User: The target is the CRS1/YhbY domain protein from Candidatus Kinetoplastibacterium.

Target sequence: MYNTKNTETKNQKHNKLKITSHKLKPIVTISYKGFTLPVHKEIDVALKAHELIKIKINKKEKIEREEIINKICNDLNCTLIKSIGRIIVIYRENIE

Starting nanobody, numbered sequentially: QVKLEESGGGLVQAGGSLRLSCAASGSVSRIFIVGWFRQAPGKEREFVADIRIRDGRIYYADSVKGRFTIYRDNYKNTVYLQMNSLKPEDTAVYYCNAILRGTLEEYWGQGTQVTVSS

In silico complex, binder last:
């Protein structure tokens, strides 16, 4: 039995990232006011409940959306799975 | 490690029905999402439906909405796809897919053939 640390694991992760975000409706919407404390709490609650969630970011400029995304992921210790236009999918495992 | 075994495929006339089963074994408590995908000859694999195990959220591809129903039997660790009003364009190999919590790693079954004749 050979080595189990092969490149197939990376391909599997890539494929799963494409699949898991299909057809989710937004659970949380971030208004033009941005990533406020109430929004932070709302996203944290949603991640605890659902682990994989969709967020709509109502900012016109891409760079503003990217700044918000980075702050969400840093502050809430979650992973960006997918980003298409104003929609992102984020993930955080709820360890019980 | 998760193992998925599909069953229930076959040949059916247009307008008919089939029920596919996906039985999971191994580390089934780690399963987060179970879904069905299909691949017709010469086409890319496409999403059909999935169900999130913990909260029961369900999603369908537009092409099957209203005709297909995904559901699970908590007792048997099995997810079903009830396919009604089948059309020739539903002909494909149907694959079960499971996504695990944590790393979101995925597992696939071997596939089951569904053939719908007109």

Expert: All structures and binding effects here are computed estimates that only experiments could confirm.

User: What does L104T do to affinity for the target?

Expert: It sharply reduces predicted affinity. Leu104 in the binder's CDR3 packs against target Tyr91, and with threonine no reliable pose emerges. This arrangement may depend on leucine's larger nonpolar surface.

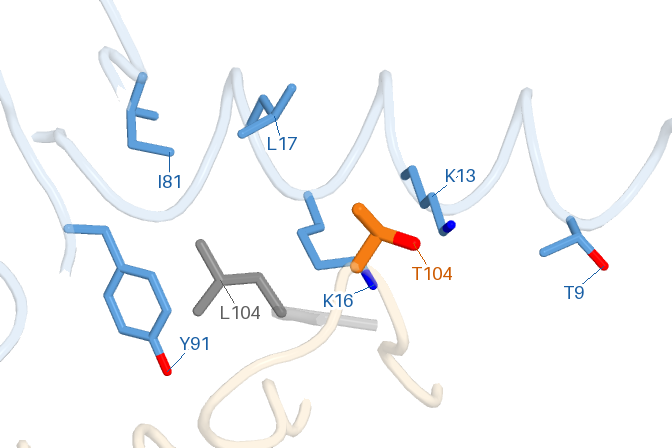
L104T overlaid on the earlier pose near target Leu17 and Tyr91, with the old side chain gray, the new orange and target residues blue. These views use one predicted model apiece and draw its polar contacts as dashes; only those that persist from model to model count as bonds in the text.

User: If the binder carried F32Y, would binding get stronger?

Expert: No, it is predicted to weaken. Phe32 in CDR1 rests against target Glu51, Leu52 and Tyr91. Tyrosine leaves the pose uncertain, perhaps because its hydroxyl fits poorly there.

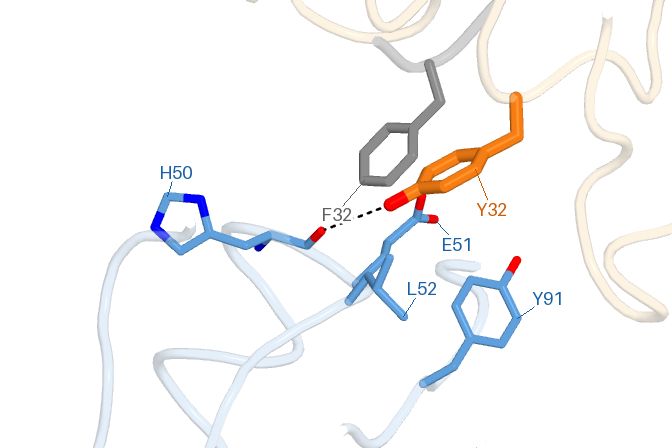
F32Y beside target Glu51, Leu52 and Tyr91.

User: Suppose R30G is introduced. What happens to binding?

Expert: Predicted binding decreases. Arg30 in CDR1 forms a salt bridge with target Glu93. Glycine removes that charge and may loosen the loop, and no dependable pose is found.

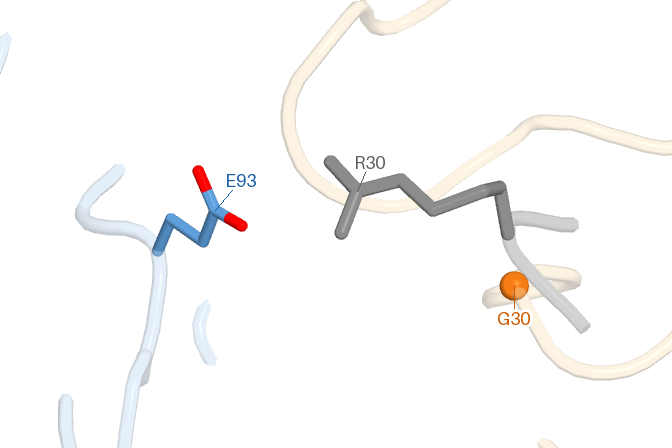
R30G beside target Glu93.

User: How does F32L compare with the best design so far?

Expert: It probably underperforms in predicted binding, and its placement is uncertain. Leucine stays hydrophobic but lacks the flat ring, so target Glu51, Leu52 and Tyr91 seem to prefer phenylalanine's shape.

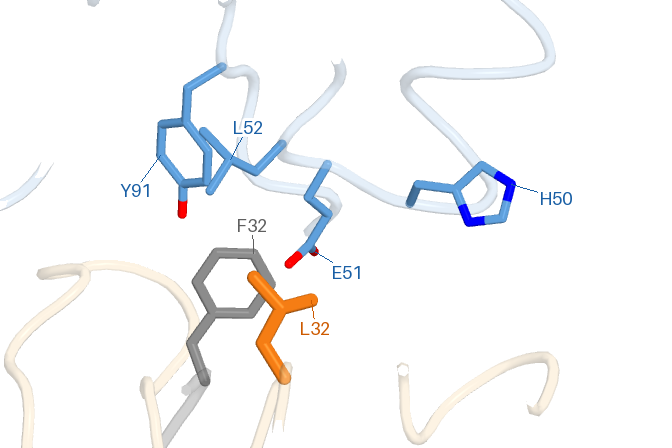
F32L beside target Glu51, Leu52 and Tyr91.

User: What is the net effect of Y59F on binding?

Expert: Essentially none is predicted. Phenylalanine at this CDR2 position keeps tyrosine's packing on target Lys23 and Leu24, suggesting the hydroxyl is dispensable. The pose shifts: binder Leu104 reaches target Leu17, while contacts with target His22, Ile27 and Asn94 are lost.

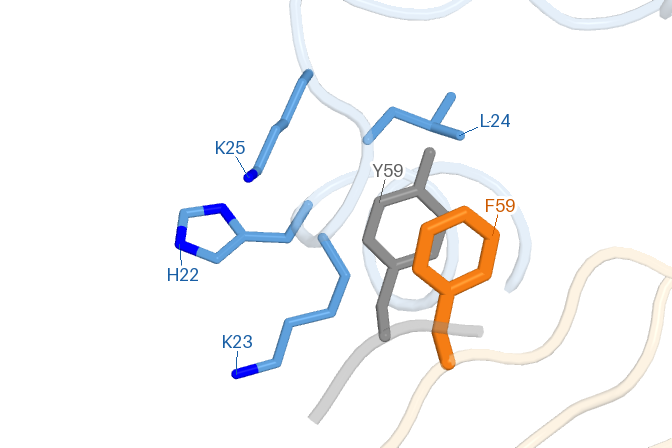
Y59F beside target Lys23 and Leu24.

User: What does R101Q do to affinity?

Expert: It greatly reduces predicted affinity. Arg101 in CDR3 makes a salt bridge with target Glu51 and a hydrogen bond to the target's Asn94 backbone. Neutral glutamine yields no trustworthy pose, suggesting the charge matters.

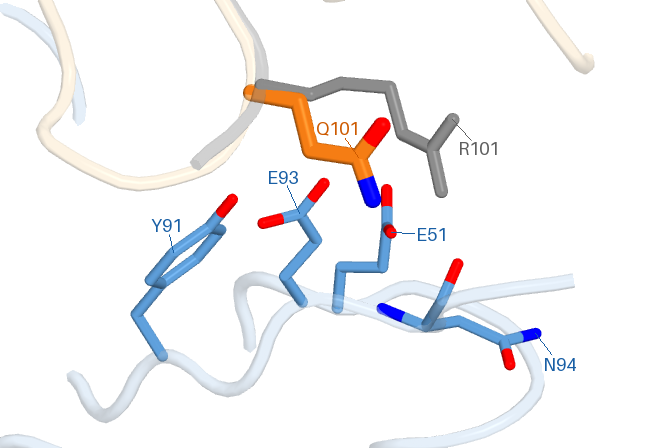
R101Q overlaid on the earlier pose near target Glu51 and Asn94.

User: Would R52N make binding stronger?

Expert: No, the prediction is weaker binding. Arg52 in CDR2 lies against target Leu24. Asparagine, short and polar, may cover that hydrophobic residue poorly, and the pose becomes uncertain.

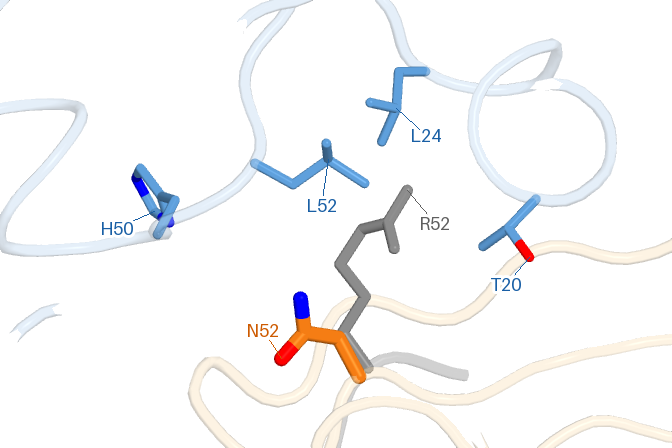
R52N beside target Leu24 and Leu52.

User: What happens to binding with G102D?

Expert: Predicted binding decreases steeply, with no convincing pose. The backbone of Gly102 in CDR3 hydrogen-bonds to target Tyr91. Aspartate may crowd this close approach and repel target Glu93.

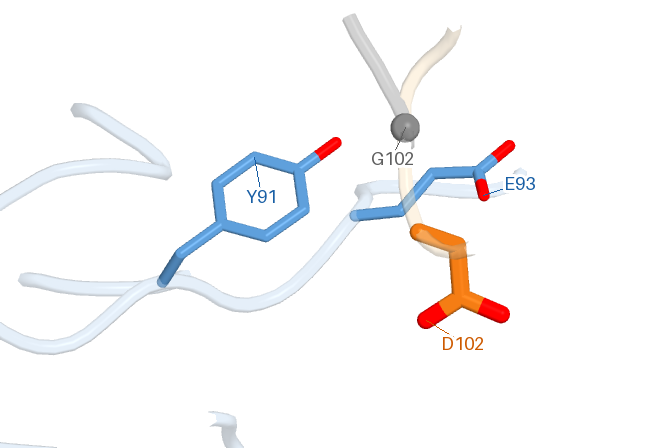
G102D beside target Tyr91 and Glu93.

User: Evaluate Y59E against the best design so far.

Expert: It probably matches it in predicted binding. Glutamate gives up tyrosine's packing and only grazes target Lys23. Binder Arg52 gains hydrogen bonds to the target backbone at His50 and Leu52. This may offset binder Arg54 losing its salt bridge to target Glu96, and binder Arg57 its packing on target Ile27 and His50.

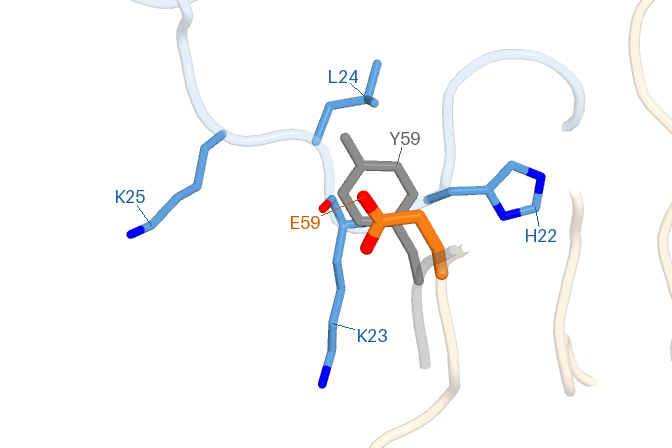
Y59E beside target Lys23 and Leu24.

User: What is the net effect of R101F?

Expert: A large predicted loss in binding, without a reliable pose. Phenylalanine can replace neither arginine's salt bridge to target Glu51 nor its hydrogen bond to target Asn94, so bulk alone seems insufficient.

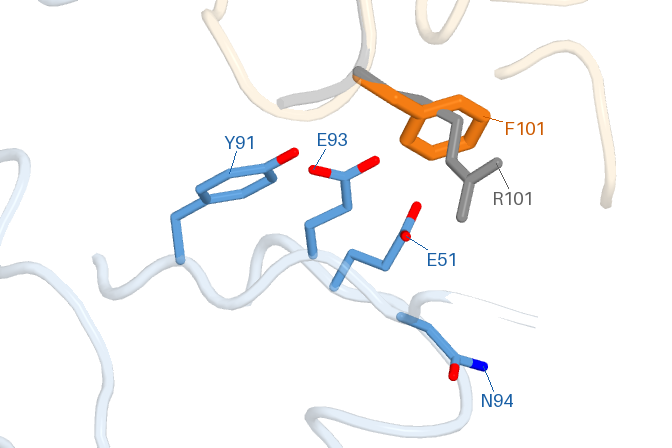
R101F overlaid on the earlier pose near target Glu51 and Asn94.

User: What does G102A do to affinity?

Expert: It lowers the computed affinity and leaves the pose unresolved. Even a methyl group seems unwelcome, so the bond to target Tyr91 may need glycine's small size or backbone freedom.

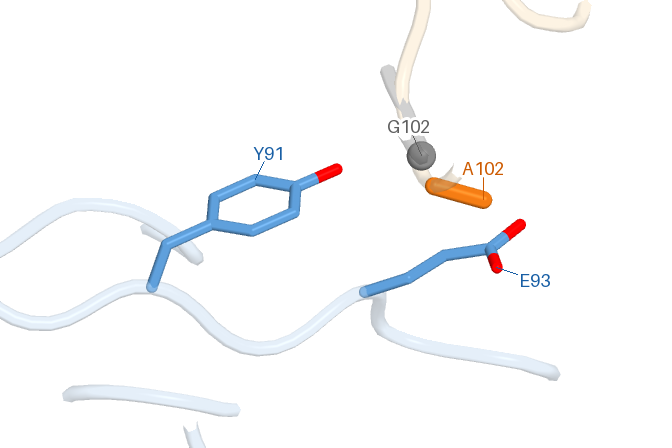
G102A beside target Tyr91 and Glu93.

User: If the binder carried Y59V, would binding get stronger?

Expert: Yes, it is predicted to strengthen, making this the best design so far. Valine packs on target Lys23 but releases Leu24. The binder's Arg52, Arg54 and Arg57 gain and lose the same contacts as with Y59E, so that exchange alone cannot explain the improvement. A compact nonpolar group may suit the lysine's carbon chain.

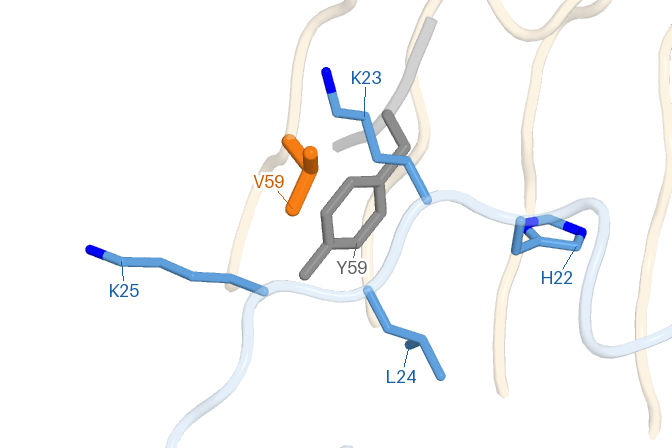
Y59V beside target Lys23 and Leu24.

User: Suppose R54Y is added. What happens to binding?

Expert: Predicted binding decreases. With Val59 present, Arg54 in CDR2 forms a salt bridge with target Glu51 and hydrogen-bonds to the target's Asn94 backbone. Tyrosine only packs on target His50 and Glu51, and the shifted pose costs binder Arg52 its hydrogen bonds. This acidic spot appears to favor a positive charge.

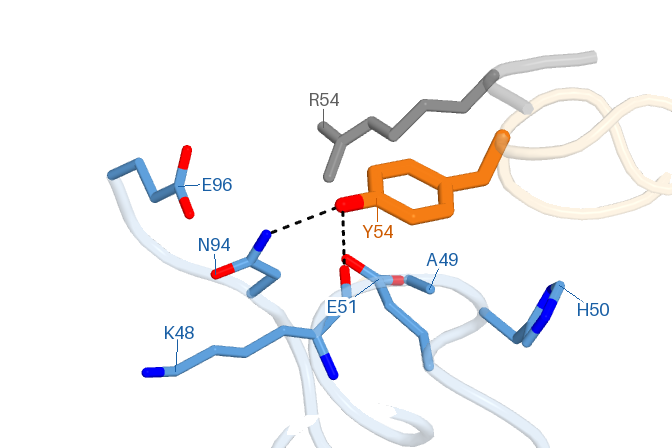
R54Y beside target His50, Glu51 and Asn94.

User: How does R52F compare with the best design so far?

Expert: It is predicted to outperform it by a wide margin and is carried forward. Arginine hydrogen-bonds to the target backbone at His50 and Leu52, whereas phenylalanine packs across target Thr20, Leu24 and Leu52. The ring plausibly suits this largely nonpolar patch better. The pose shifts too, moving the binder's framework Phe37 and Phe47 off target His22 and Lys23 and onto Ile19.

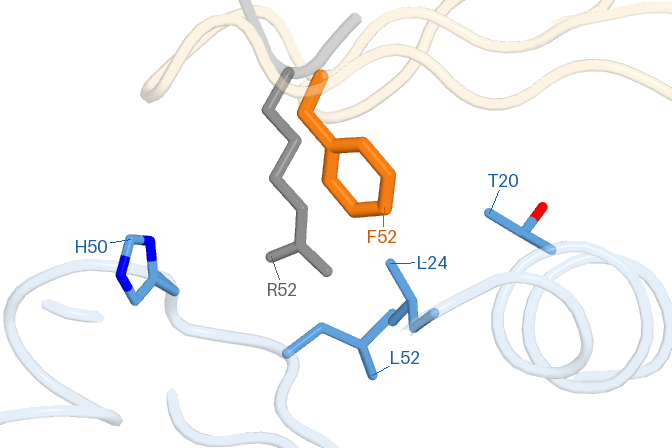
R52F beside target Thr20, Leu24 and Leu52.

User: What is the net effect of adding D50E?

Expert: A predicted net loss in binding. Asp50 in CDR2 pairs with target Lys16 and hydrogen-bonds to target Thr20. Glutamate keeps the hydrogen bond but loses the salt bridge, and the binder's packing on target Ile19 disappears. The charge is unchanged, so the extra length is the likely cause.

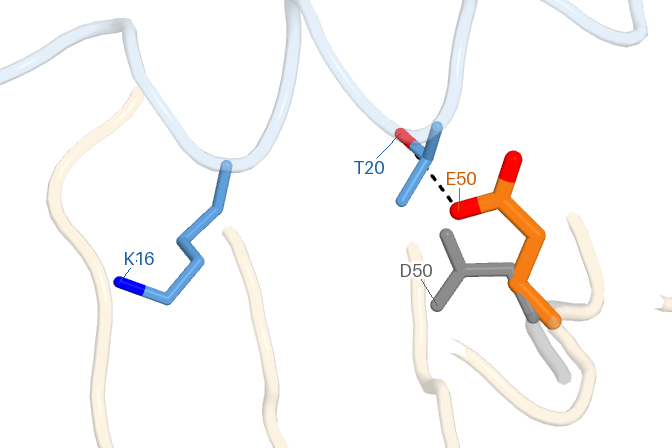
D50E beside target Lys16 and Thr20.

User: What does L104T do to affinity now that Val59 and Phe52 are present?

Expert: It raises predicted affinity, giving a new best design so far. Leucine packs on target His14, Leu17 and Tyr91, while threonine's backbone hydrogen-bonds to the backbone of target Gln12 and Lys13. Binder Phe32 picks up target Leu17, though binder Arg30 loses its salt bridge to target Glu93. The same change hurts the starting design, so the remodelled interface presumably makes this backbone pairing possible.

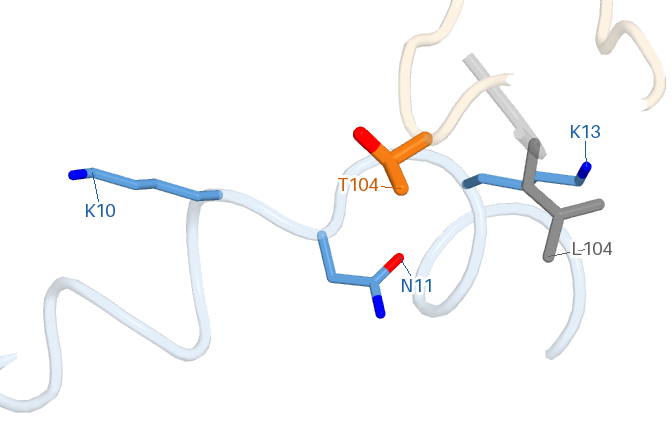
L104T near target Asn11 and Lys13, with the old binder overlaid on the new pose.

User: Would adding R101W make binding stronger?

Expert: No, it is expected to weaken. Tryptophan hydrogen-bonds to target Glu51 and packs on Glu51 and Glu93, but arginine's salt bridge is gone. Binder Phe32 also slips off target Leu17 and Leu52. As with glutamine and phenylalanine, the missing charge probably matters.

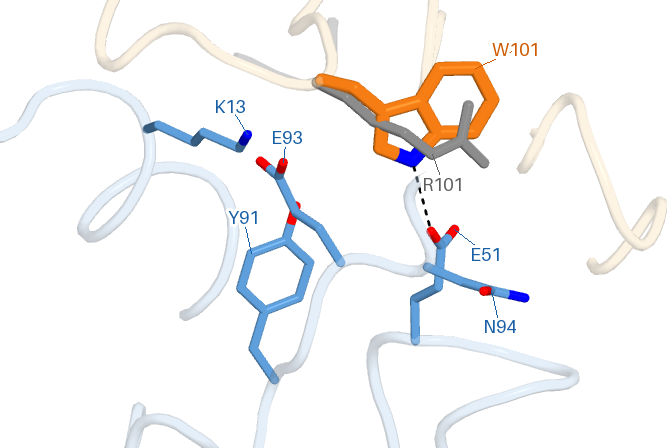
R101W beside target Glu51 and Glu93.

User: What happens to binding with I99R?

Expert: Predicted binding drops sharply. Ile99 in CDR3 packs against target Lys13 and Lys16. Arginine would put a positive charge beside both, and repulsion may be why no credible pose appears.

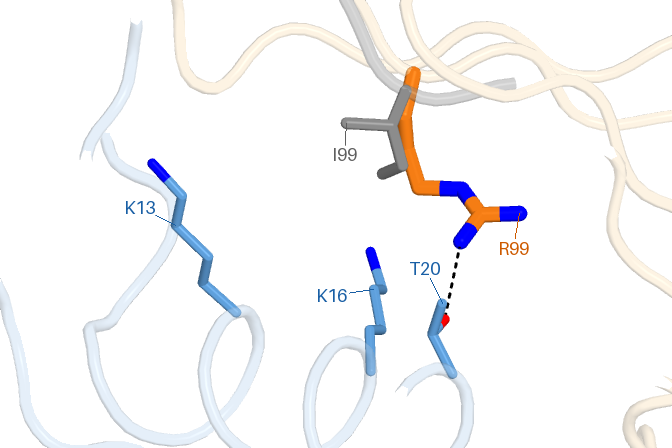
I99R beside target Lys13 and Lys16.

User: Which design is best overall?

Expert: The one carrying R52F+Y59V+L104T. It is predicted to bind far better than the start, with a confidently modelled interface.

Final sequence: QVKLEESGGGLVQAGGSLRLSCAASGSVSRIFIVGWFRQAPGKEREFVADIFIRDGRIVYADSVKGRFTIYRDNYKNTVYLQMNSLKPEDTAVYYCNAILRGTTEEYWGQGTQVTVSS

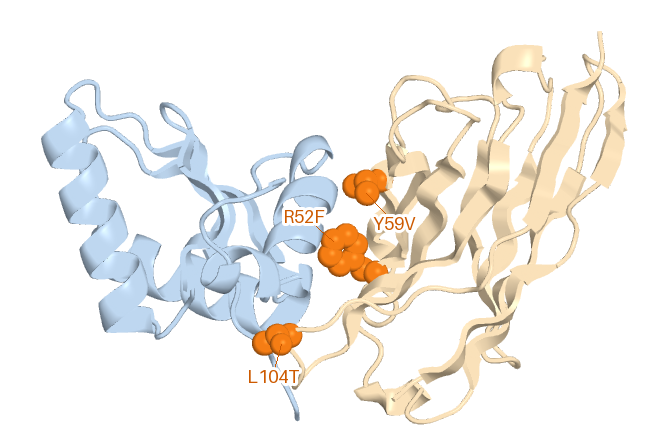
The final complex, with the target pale blue, the binder pale orange and the changed side chains as orange spheres.

User: What does this target want from a binder?

Expert: The predictions favor nonpolar packing flanked by matched charges. Binder Phe52 covers target Thr20, Leu24 and Leu52, while binder Phe32 covers target Leu17, Leu52 and Tyr91, and the framework phenylalanines meet target Ile19. Binder Arg54 and Arg101 pair with target Glu51, and binder Asp50 and Asp62 with target Lys16 and Lys23. Position 59 is tolerant, with valine doing best. In CDR3, the predictions favor isoleucine at 99, glycine at 102 and, once Phe52 and Val59 are present, threonine at 104 for backbone pairing with target Gln12 and Lys13.

They disfavor neutral replacements for Arg54 or Arg101, a positive charge at 99, a longer acid at 50, a short polar residue at 52, tyrosine or leucine at 32 and added bulk at 102. Glycine at 30 is also disfavored, at least in the starting pose.